A helical minibinder against a Halosegnis protein-tyrosine-phosphatase

The surface covered by the binder lay on a protein-tyrosine-phosphatase from Halosegnis. It was formed mainly by a helix, the loop leading into it and a stretch near the end of the chain, and it mixed nonpolar side chains with polar and charged ones.

Target sequence: MDERAGLALTEIEPELFLGNVHAAKGGHGREFNHVLTVSESTQPLTTDHQPLQDNQTISYEQSEAAVELARERYREEGSLLIHCSAGLSRGVTVMATMLTAEGVYPSFEYAVAKIQQSQPEAYPNPALLEQAERYLGRNIEQSVVHHGR

Starting minibinder, 76 residues in three helices: QELSEEEAREAFLELFKPAIRLILELESRKNDGKSEESMKKLNEIYSKFSKAGEEGYDINELLKEMKELIEFIKKQ

The predicted pose of the binder on its target:
């Protein structure tokens, strides 16, 4: 069942946004210099597209490419939106991995907790956590990421 | 007073996200370096927790350190 019908758009760090599909469609009064779409289909505002599967068929190569592109765009001047369909799994995972790899946050678990402060429904799929573990080269405590769910 | 290792690990995990939330809330209302200090302490405690099995750290001591950190943050 699709439980979400409206815009989800949250600023996690200055000029860094997490959102659902509606955030990338526009018409909500915000504009972004870069829009990274990590769900299957591009949207009107999309500037970069790195689709990821939200299940165990996810490719490490695609996960790595999405994180690398997110890091590149984050380092550039201007605003960055990272989004997927619901804004709760793929976008969260890419953003948390990026922020950890860039040293903004000290761990993936910390990054997810920060995002959950604004998006308490954020729930990175376990298969995506496996890709993030591989990218970061360290174990992610899934029990910490999903505690309380 | 002391928990089994399994009980102490679960108690520690239950405190991790609350600790992060408190640090972030402190950062949002004060710019006096206490949130940064707390983040460093949390990272040190968590690093030891993640390696406790191979490095021999006492989980009950780490749990005590976590509780003390939380109390420190709450007093700010």
């Amino acid at each position: 069942m699709d439980e979400r019908a409206g815009l989800a758009l949250t600023e996690i760090e200055p000029e860094l946004f997490l959102g659902n599909v509606h955030a990338a469609k526009g018409g909500h009064g915000r504009e972004f210099n870069h829009v990274l779409t990590v769900s299957e289909s591009t949207q009107p505002l999309t500037t970069d597209h790195q689709p990821l599967q939200d299940n165990q068929t996810i490719s490490y190569e695609q996960s790595e490419a999405a994180v690398e592109l997110a890091r590149e765009r984050y380092r550039e001047e201007g605003s960055l939106l990272i989004h997927c369909s619901a804004g709760l799994s793929r976008g969260v995972t890419v953003m948390a991995t990026m922020l950890t790899a860039e040293g903004v946050y000290p761990s993936f678990e910390y990054a997810v907790a920060k995002i959950q402060q604004s998006q308490p429904e954020a729930y990175p799929n376990p298969a995506l956590l496996e890709q993030a573990e591989r990218y970061l080269g360290r174990n992610i405590e899934q029990s910490v990421v999903h505690h309380g769910r | 007073q002391e928990l089994s290792e399994e009980e102490a690990r679960e108690a520690f995990l239950e405190l991790f996200k609350p600790a992060i939330r408190l640090i972030l809330e402190l950062e949002s209302r004060k710019n006096d370096g206490k949130s940064e200090e707390s983040m460093k302490k949390l990272n040190e405690i968590y690093s030891k927790f993640s390696k406790a099995g191979e490095e021999g750290y006492d989980i009950n001591e780490l749990l005590k350190e976590m509780k003390e950190l939380i109390e420190f943050i709450k007093k700010q």

All structures and binding outcomes described here came from computation rather than measurement. Each design was made from the best one so far, called the incumbent.

The first design carried Ser50→Arg, in the binder's second helix, and predicted affinity rose. The starting binder had no reliable placement on the target, whereas this one settled with Arg50 against target Arg138. Although like charges repel, arginines can stack their flat guanidinium groups, which may have helped here. This design became the incumbent.

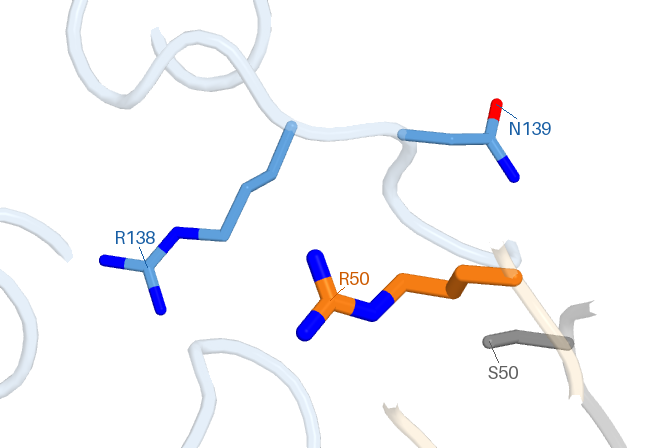
Ser50→Arg near target Arg138 and Asn139, with the old side chain in gray, the new one in orange and the target residues in blue. Only one of the repeated predictions is pictured each time, with dashes for its possible hydrogen bonds; the text counts only contacts that most of the models share.

Tyr46→Glu/Arg50→Lys was computed to be strongly unfavorable. In the incumbent, Tyr46 of the second helix lay against target Glu109 and hydrogen-bonded to it; the variant had no dependable binding mode. A carboxylate facing Glu109 would be expected to repel it, although the loss of Arg50 may also have contributed.

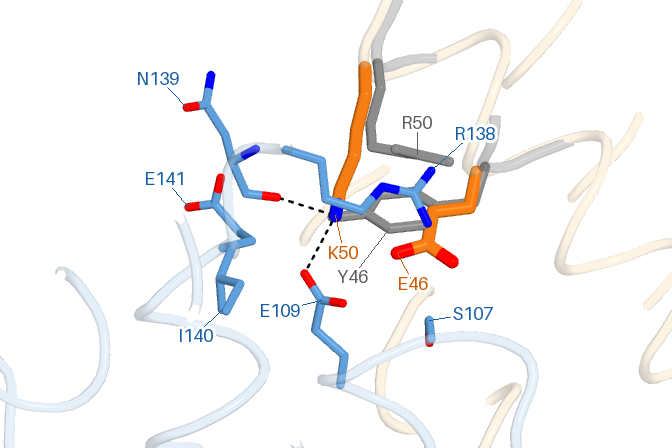
Tyr46→Glu and Arg50→Lys, with target residues including Glu109 and Arg138.

With Ser35→Ile, also in the second helix, the binder was predicted to bind better, and the mutation was kept. Neither side chain made lasting contact with the target, so local contacts did not explain the gain. Elsewhere, binder Ile20 came to rest on target Glu109, and binder Glu27 formed a salt bridge with target Lys114.

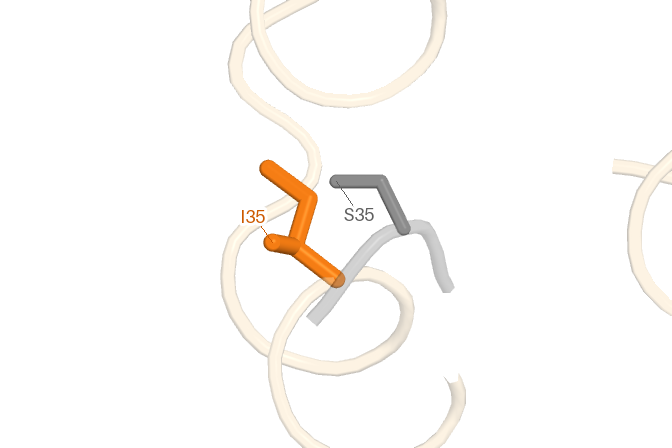
Ser35→Ile, with no target residue near enough to be drawn.

Leu42→Lys came next, and predicted affinity fell sharply. Leu42, in the second helix, had only grazed target Tyr110, yet its replacement left the binder without a clear placement. A charge may have been poorly tolerated at this previously nonpolar position.

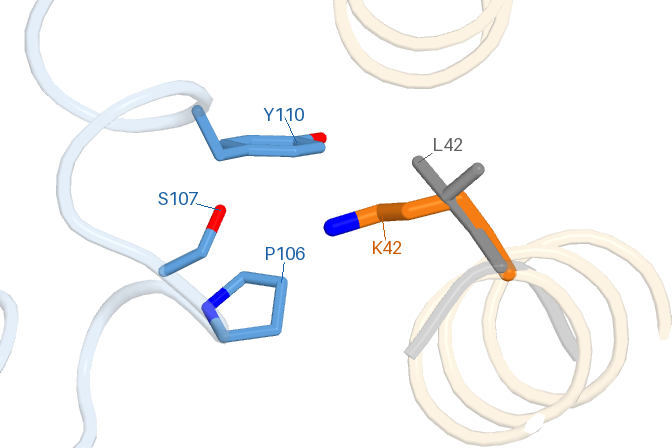
Leu42→Lys laid onto the earlier design's pose, beside target Pro106, Ser107 and Tyr110.

For Leu42→Val, predicted affinity was likewise far lower, and no convincing complex emerged. Valine is uncharged, so charge alone could not account for both results. The position may have needed a sufficiently large nonpolar side chain, perhaps to support the binder's own helix packing. Leucine stayed.

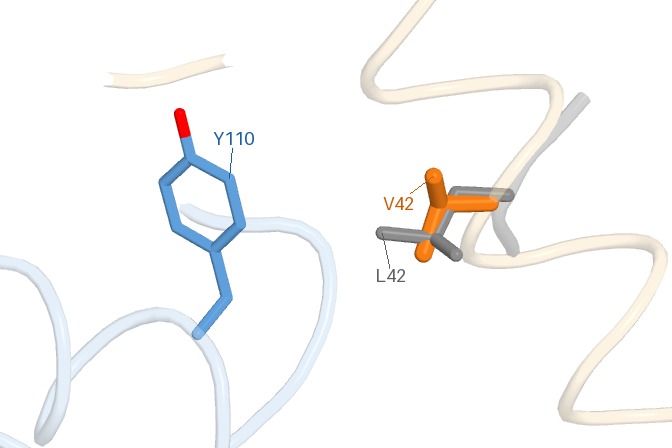
Leu42→Val beside target Tyr110.

Leu13→Tyr/Lys17→Ile/Ile23→Phe/Glu27→Ala, all in the first helix, was predicted to bind much worse. Binder Leu13 had rested on target Glu141 and Val144, and binder Ile23 on target Tyr110. Binder Lys17 had hydrogen-bonded to target Gln116 and to the backbone of Val144, Val145 and His147. The mutations removed that donor, removed the salt-bridge partner of target Lys114 and added bulky rings. Any of these could have caused the loss of a defined binding mode.

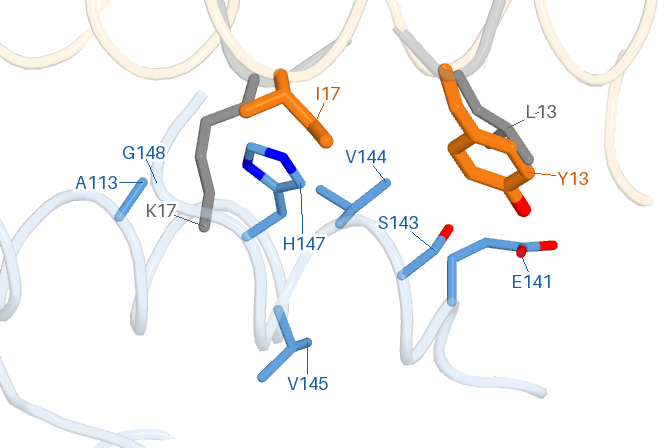
Leu13→Tyr and Lys17→Ile laid onto the earlier design's pose, near target Glu141, Val144, Val145 and His147.

Leu13→Ile/Leu24→Tyr was computed to be unfavorable. Leu24, in the first helix, had nestled among target Tyr110, Ala113, Lys114 and Gln117. In the variant the binder shifted: Tyr24 met target Ala113 and His147 and hydrogen-bonded to Gln116, while Ile13 merely brushed target Pro106. Binder Phe16 and Leu42 gained packing on target Tyr110, but Lys17 lost its hold on target Val144, and Ile20 left target Glu109. The tyrosine may have been too large for the leucine's site.

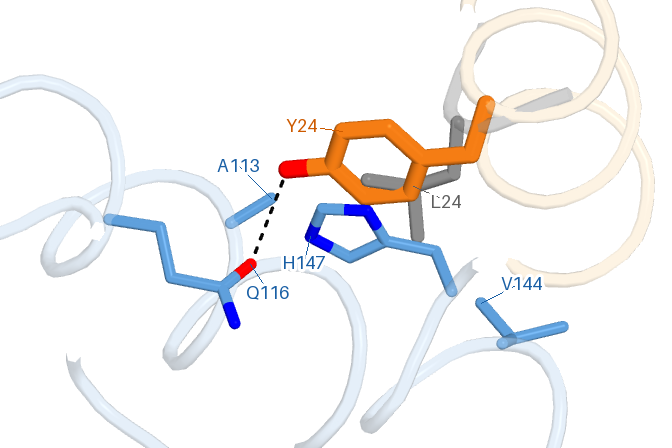
Leu24→Tyr with the old binder laid onto the new pose, near target Ala113, Gln116, Val144 and His147.

After Ile20→Val/Glu27→Lys, predicted affinity fell steeply, and the binder could not be placed with confidence. Ile20, in the first helix, had covered target Glu109, Tyr110 and Ala113, and valine offered less surface. Reversing the charge at position 27 might have eased repulsion from target Glu13, but it gave up the salt bridge to target Lys114. The two effects could not be separated.

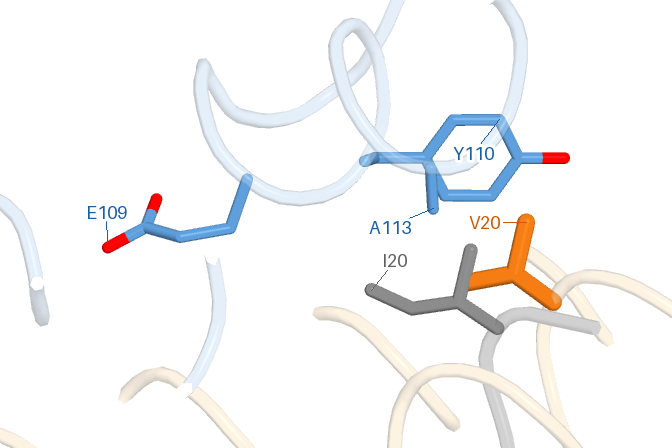
Ile20→Val beside target Glu109, Tyr110 and Ala113.

Lys17→Arg/Glu27→Lys/Met39→Lys/Arg50→Tyr was predicted to bind far worse, with no settled complex. Met39, in the second helix, had lain against target Pro106 and Tyr110, whose rings offer little compensation for a buried charge. The hydrogen bonds of binder Lys17, the salt bridge of Glu27 and the position facing target Arg138 were altered too, so no single cause could be assigned.

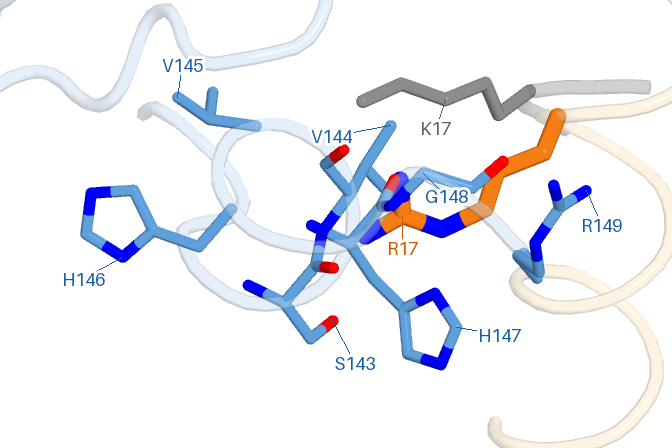
Lys17→Arg laid onto the earlier design's pose, beside the target stretch from Ser143 to Arg149.

Phe16→Leu/Asp32→Lys was computed to be favorable and became the incumbent. In the first helix, Phe16 had touched target Glu109 and Val144, while the smaller leucine kept only Val144. Position 32, in the second helix, had no persistent target contact before or after. The contacts gave no clear reason for the improvement.

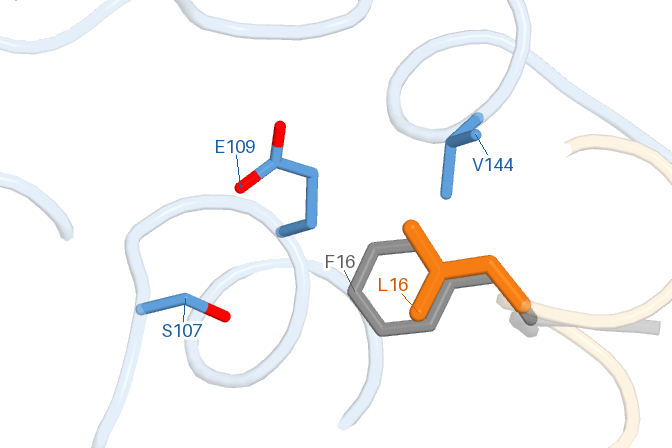
Phe16→Leu with target Ser107, Glu109 and Val144.

With Asn43→Lys, in the second helix, predicted affinity was higher again, and the mutation was carried forward. Both residues leaned on target Pro106, and the methylene chain of lysine may have suited that ring better than a short polar amide. The gain came even though binder Lys17 lost its hydrogen bonds to the backbone of target Val144 and Val145.

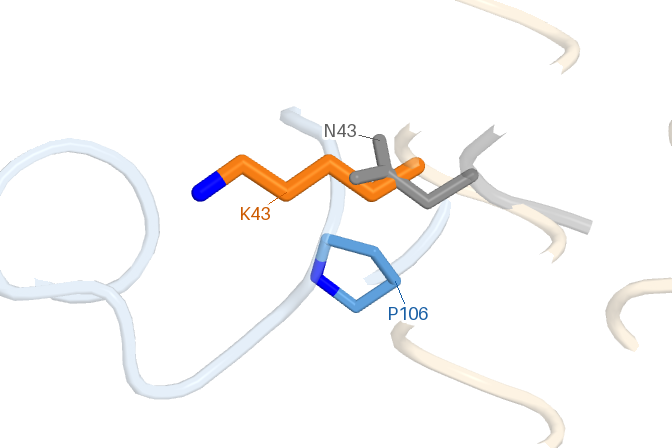
Asn43→Lys beside target Pro106.

Leu24→Ile left predicted affinity essentially unchanged, and the incumbent stood. Isoleucine kept the contacts with target Tyr110, Ala113 and Lys114 but not Gln117, while binder Lys17 regained its bond to the backbone of target Val144. The site appeared to accept either isomer.

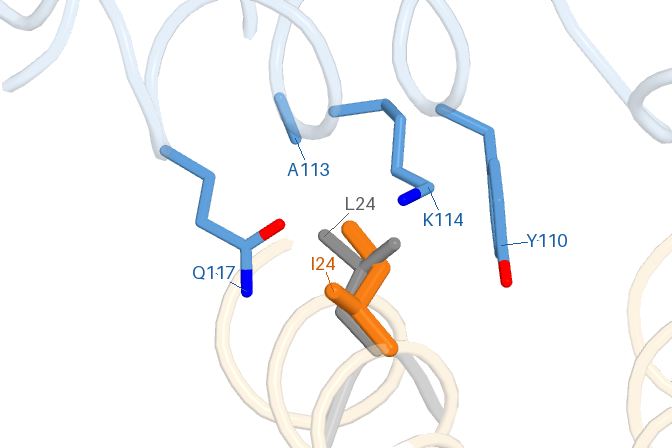
Leu24→Ile among target Tyr110, Ala113, Lys114 and Gln117.

For Ile20→Phe/Leu24→Val, predicted affinity was much lower, and no reliable binding mode remained. Binder Ile20 had sat on target Glu109 and Tyr110, with Leu24 a turn away against the same target helix. Enlarging one side chain while shrinking the other plausibly spoiled the fit between the helices, though either change might have sufficed.

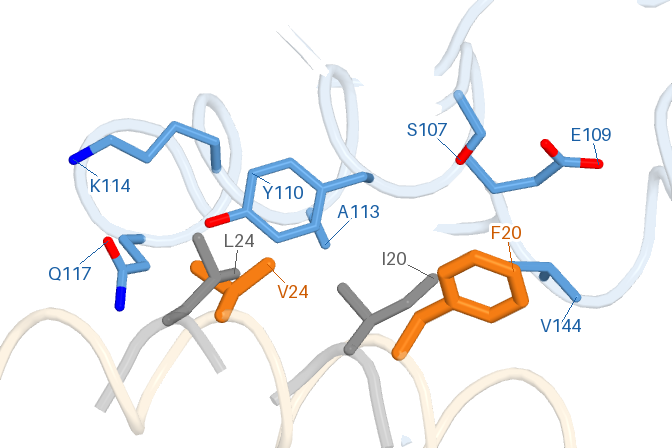
Ile20→Phe and Leu24→Val, with target residues including Glu109, Tyr110, Ala113 and Lys114.

Met39→Gln/Tyr46→His was predicted to bind better, and both mutations were retained. Gln39 gave up methionine's contact with target Tyr105, stayed against Pro106 and Tyr110, and added a hydrogen bond to Tyr110. His46 still lay on target Glu109 without tyrosine's hydrogen bond, which suggested that bond was dispensable. Binder Lys17 also recovered its bond to the backbone of target Val144. A neutral amide is a natural partner for a tyrosine, but its contribution was not isolated.

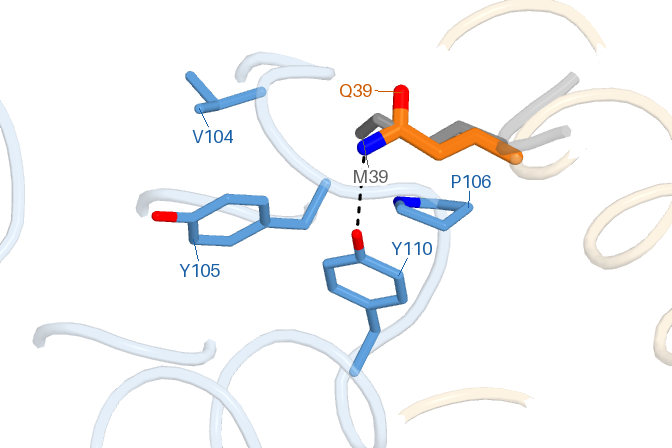
Met39→Gln with target Val104, Tyr105, Pro106 and Tyr110.

With Lys17→Ala/Phe72→Tyr, predicted affinity fell. Binder Lys17 had stretched across target Ala113, Val144 and His147, donating hydrogen bonds to Gln116 and the Val144 backbone, whereas alanine scarcely reached Val144. Position 72, in the third helix, made no lasting target contact in either form, so the truncated lysine was the likelier cause.

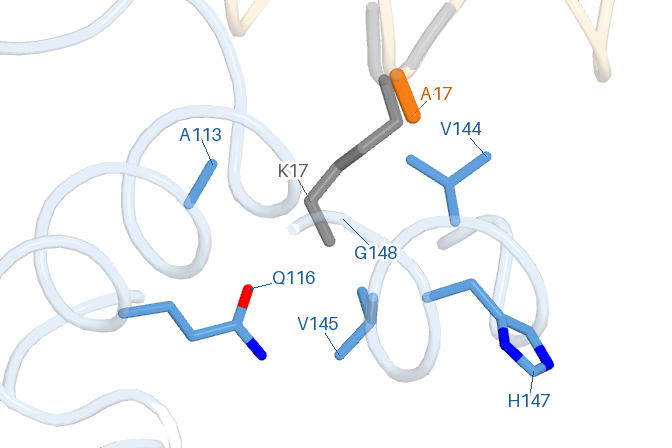
Lys17→Ala, with target residues including Ala113, Gln116, Val144 and His147.

Ile20→Val/Ile23→Val/Leu24→Tyr/Lys43→Asn was computed to be highly unfavorable, and the complex lost its defined arrangement. Binder Ile20, Ile23 and Leu24 had all pressed on target Tyr110, and trimming two while enlarging the third probably disrupted that cluster. The return to Asn43 also undid an earlier gain beside target Pro106.

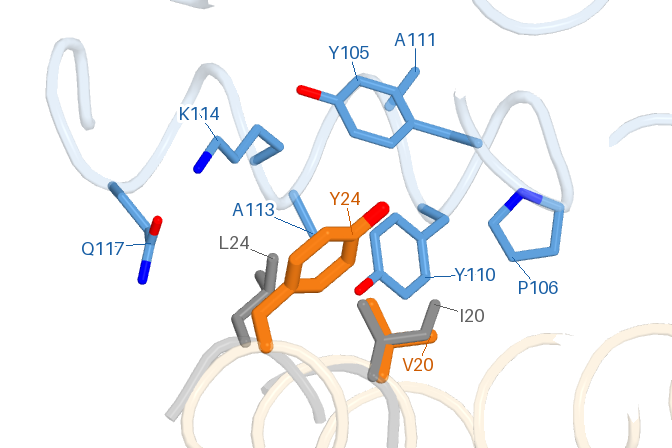
Ile20→Val and Leu24→Tyr laid onto the earlier design's pose, near target Tyr110, Ala113, Lys114 and Gln117.

Leu24→Ile/Asn31→Gly/Leu42→Ile/Ile59→Leu followed, and predicted affinity rose. Ile24 matched leucine's contacts with target Tyr110, Ala113, Lys114 and Gln117. Ile42 settled on target Pro106, where leucine had only skimmed Tyr110, and binder Gln39 lost its contact with that proline. Positions 31, in a loop, and 59, in the third helix, had no persistent target contact. Binder Lys32 now formed a salt bridge with target Glu13, perhaps offsetting the approach of binder Glu27 to the same residue. No one mutation could be credited, and all four were kept.

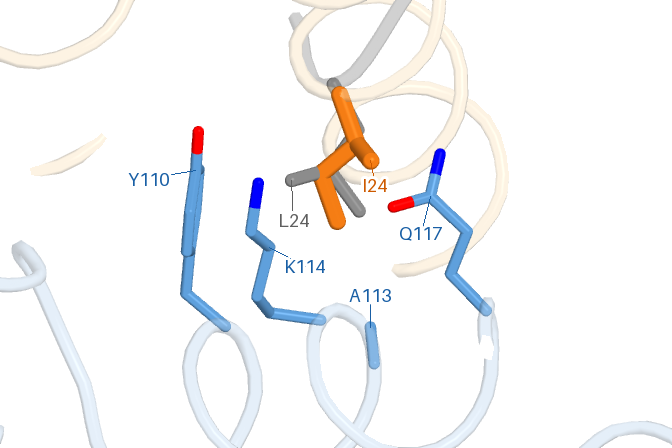
Leu24→Ile beside target Tyr110, Ala113, Lys114 and Gln117.

That design was the best overall and was predicted to bind far better than the start, with a confidently modelled interface. It carried Phe16→Leu/Leu24→Ile/Asn31→Gly/Asp32→Lys/Ser35→Ile/Met39→Gln/Leu42→Ile/Asn43→Lys/Tyr46→His/Ser50→Arg/Ile59→Leu.

Final sequence: QELSEEEAREAFLELLKPAIRLIIELESRKGKGKIEESQKKIKEIHSKFRKAGEEGYDLNELLKEMKELIEFIKKQ

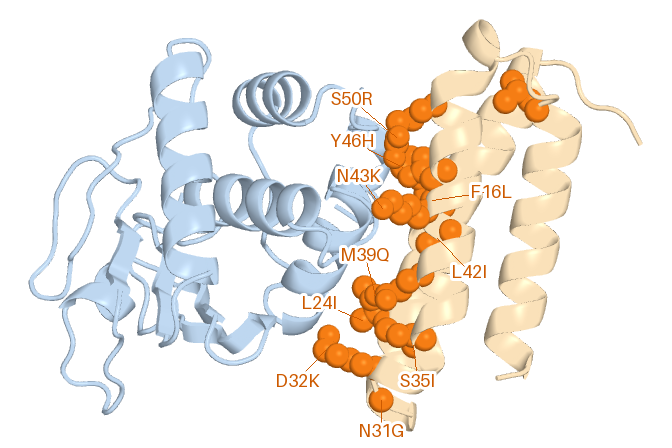
The whole final complex, with the target in pale blue, the binder in pale orange and the side chains that differ from the start as orange spheres.

The predictions favored a binder whose first helix presented an aliphatic face: Ile20, Ile23 and leucine or isoleucine at position 24 around target Tyr110, with Leu13 and Leu16 on target Val144. Polar contacts bordered that face. Binder Lys17 reached target Gln116 and the backbone around Val144, binder Ser28 hydrogen-bonded to target Gln117, and binder Glu27 paired with target Lys114. On the second helix, the favored design had Lys32 opposite target Glu13, a neutral Gln39 on target Tyr110, Ile42 and the long chain of Lys43 on target Pro106, a ring at position 46 over target Glu109, and Arg50 against target Arg138. Ile35 was favored without any steady target contact.

The clearest substitutions to avoid, according to the predictions, were lysine and valine at binder position 42, each tested alone. Others were disfavored only in combination: shrinking or enlarging the aliphatic residues at 20, 23 and 24, replacing Leu13, Lys17 or Arg50, removing or reversing the charge of Glu27, and placing lysine at 39 or glutamate at 46. Overall, the computed preference of this surface was for closely sized aliphatic side chains around target Tyr110, with matching polar partners at the rim.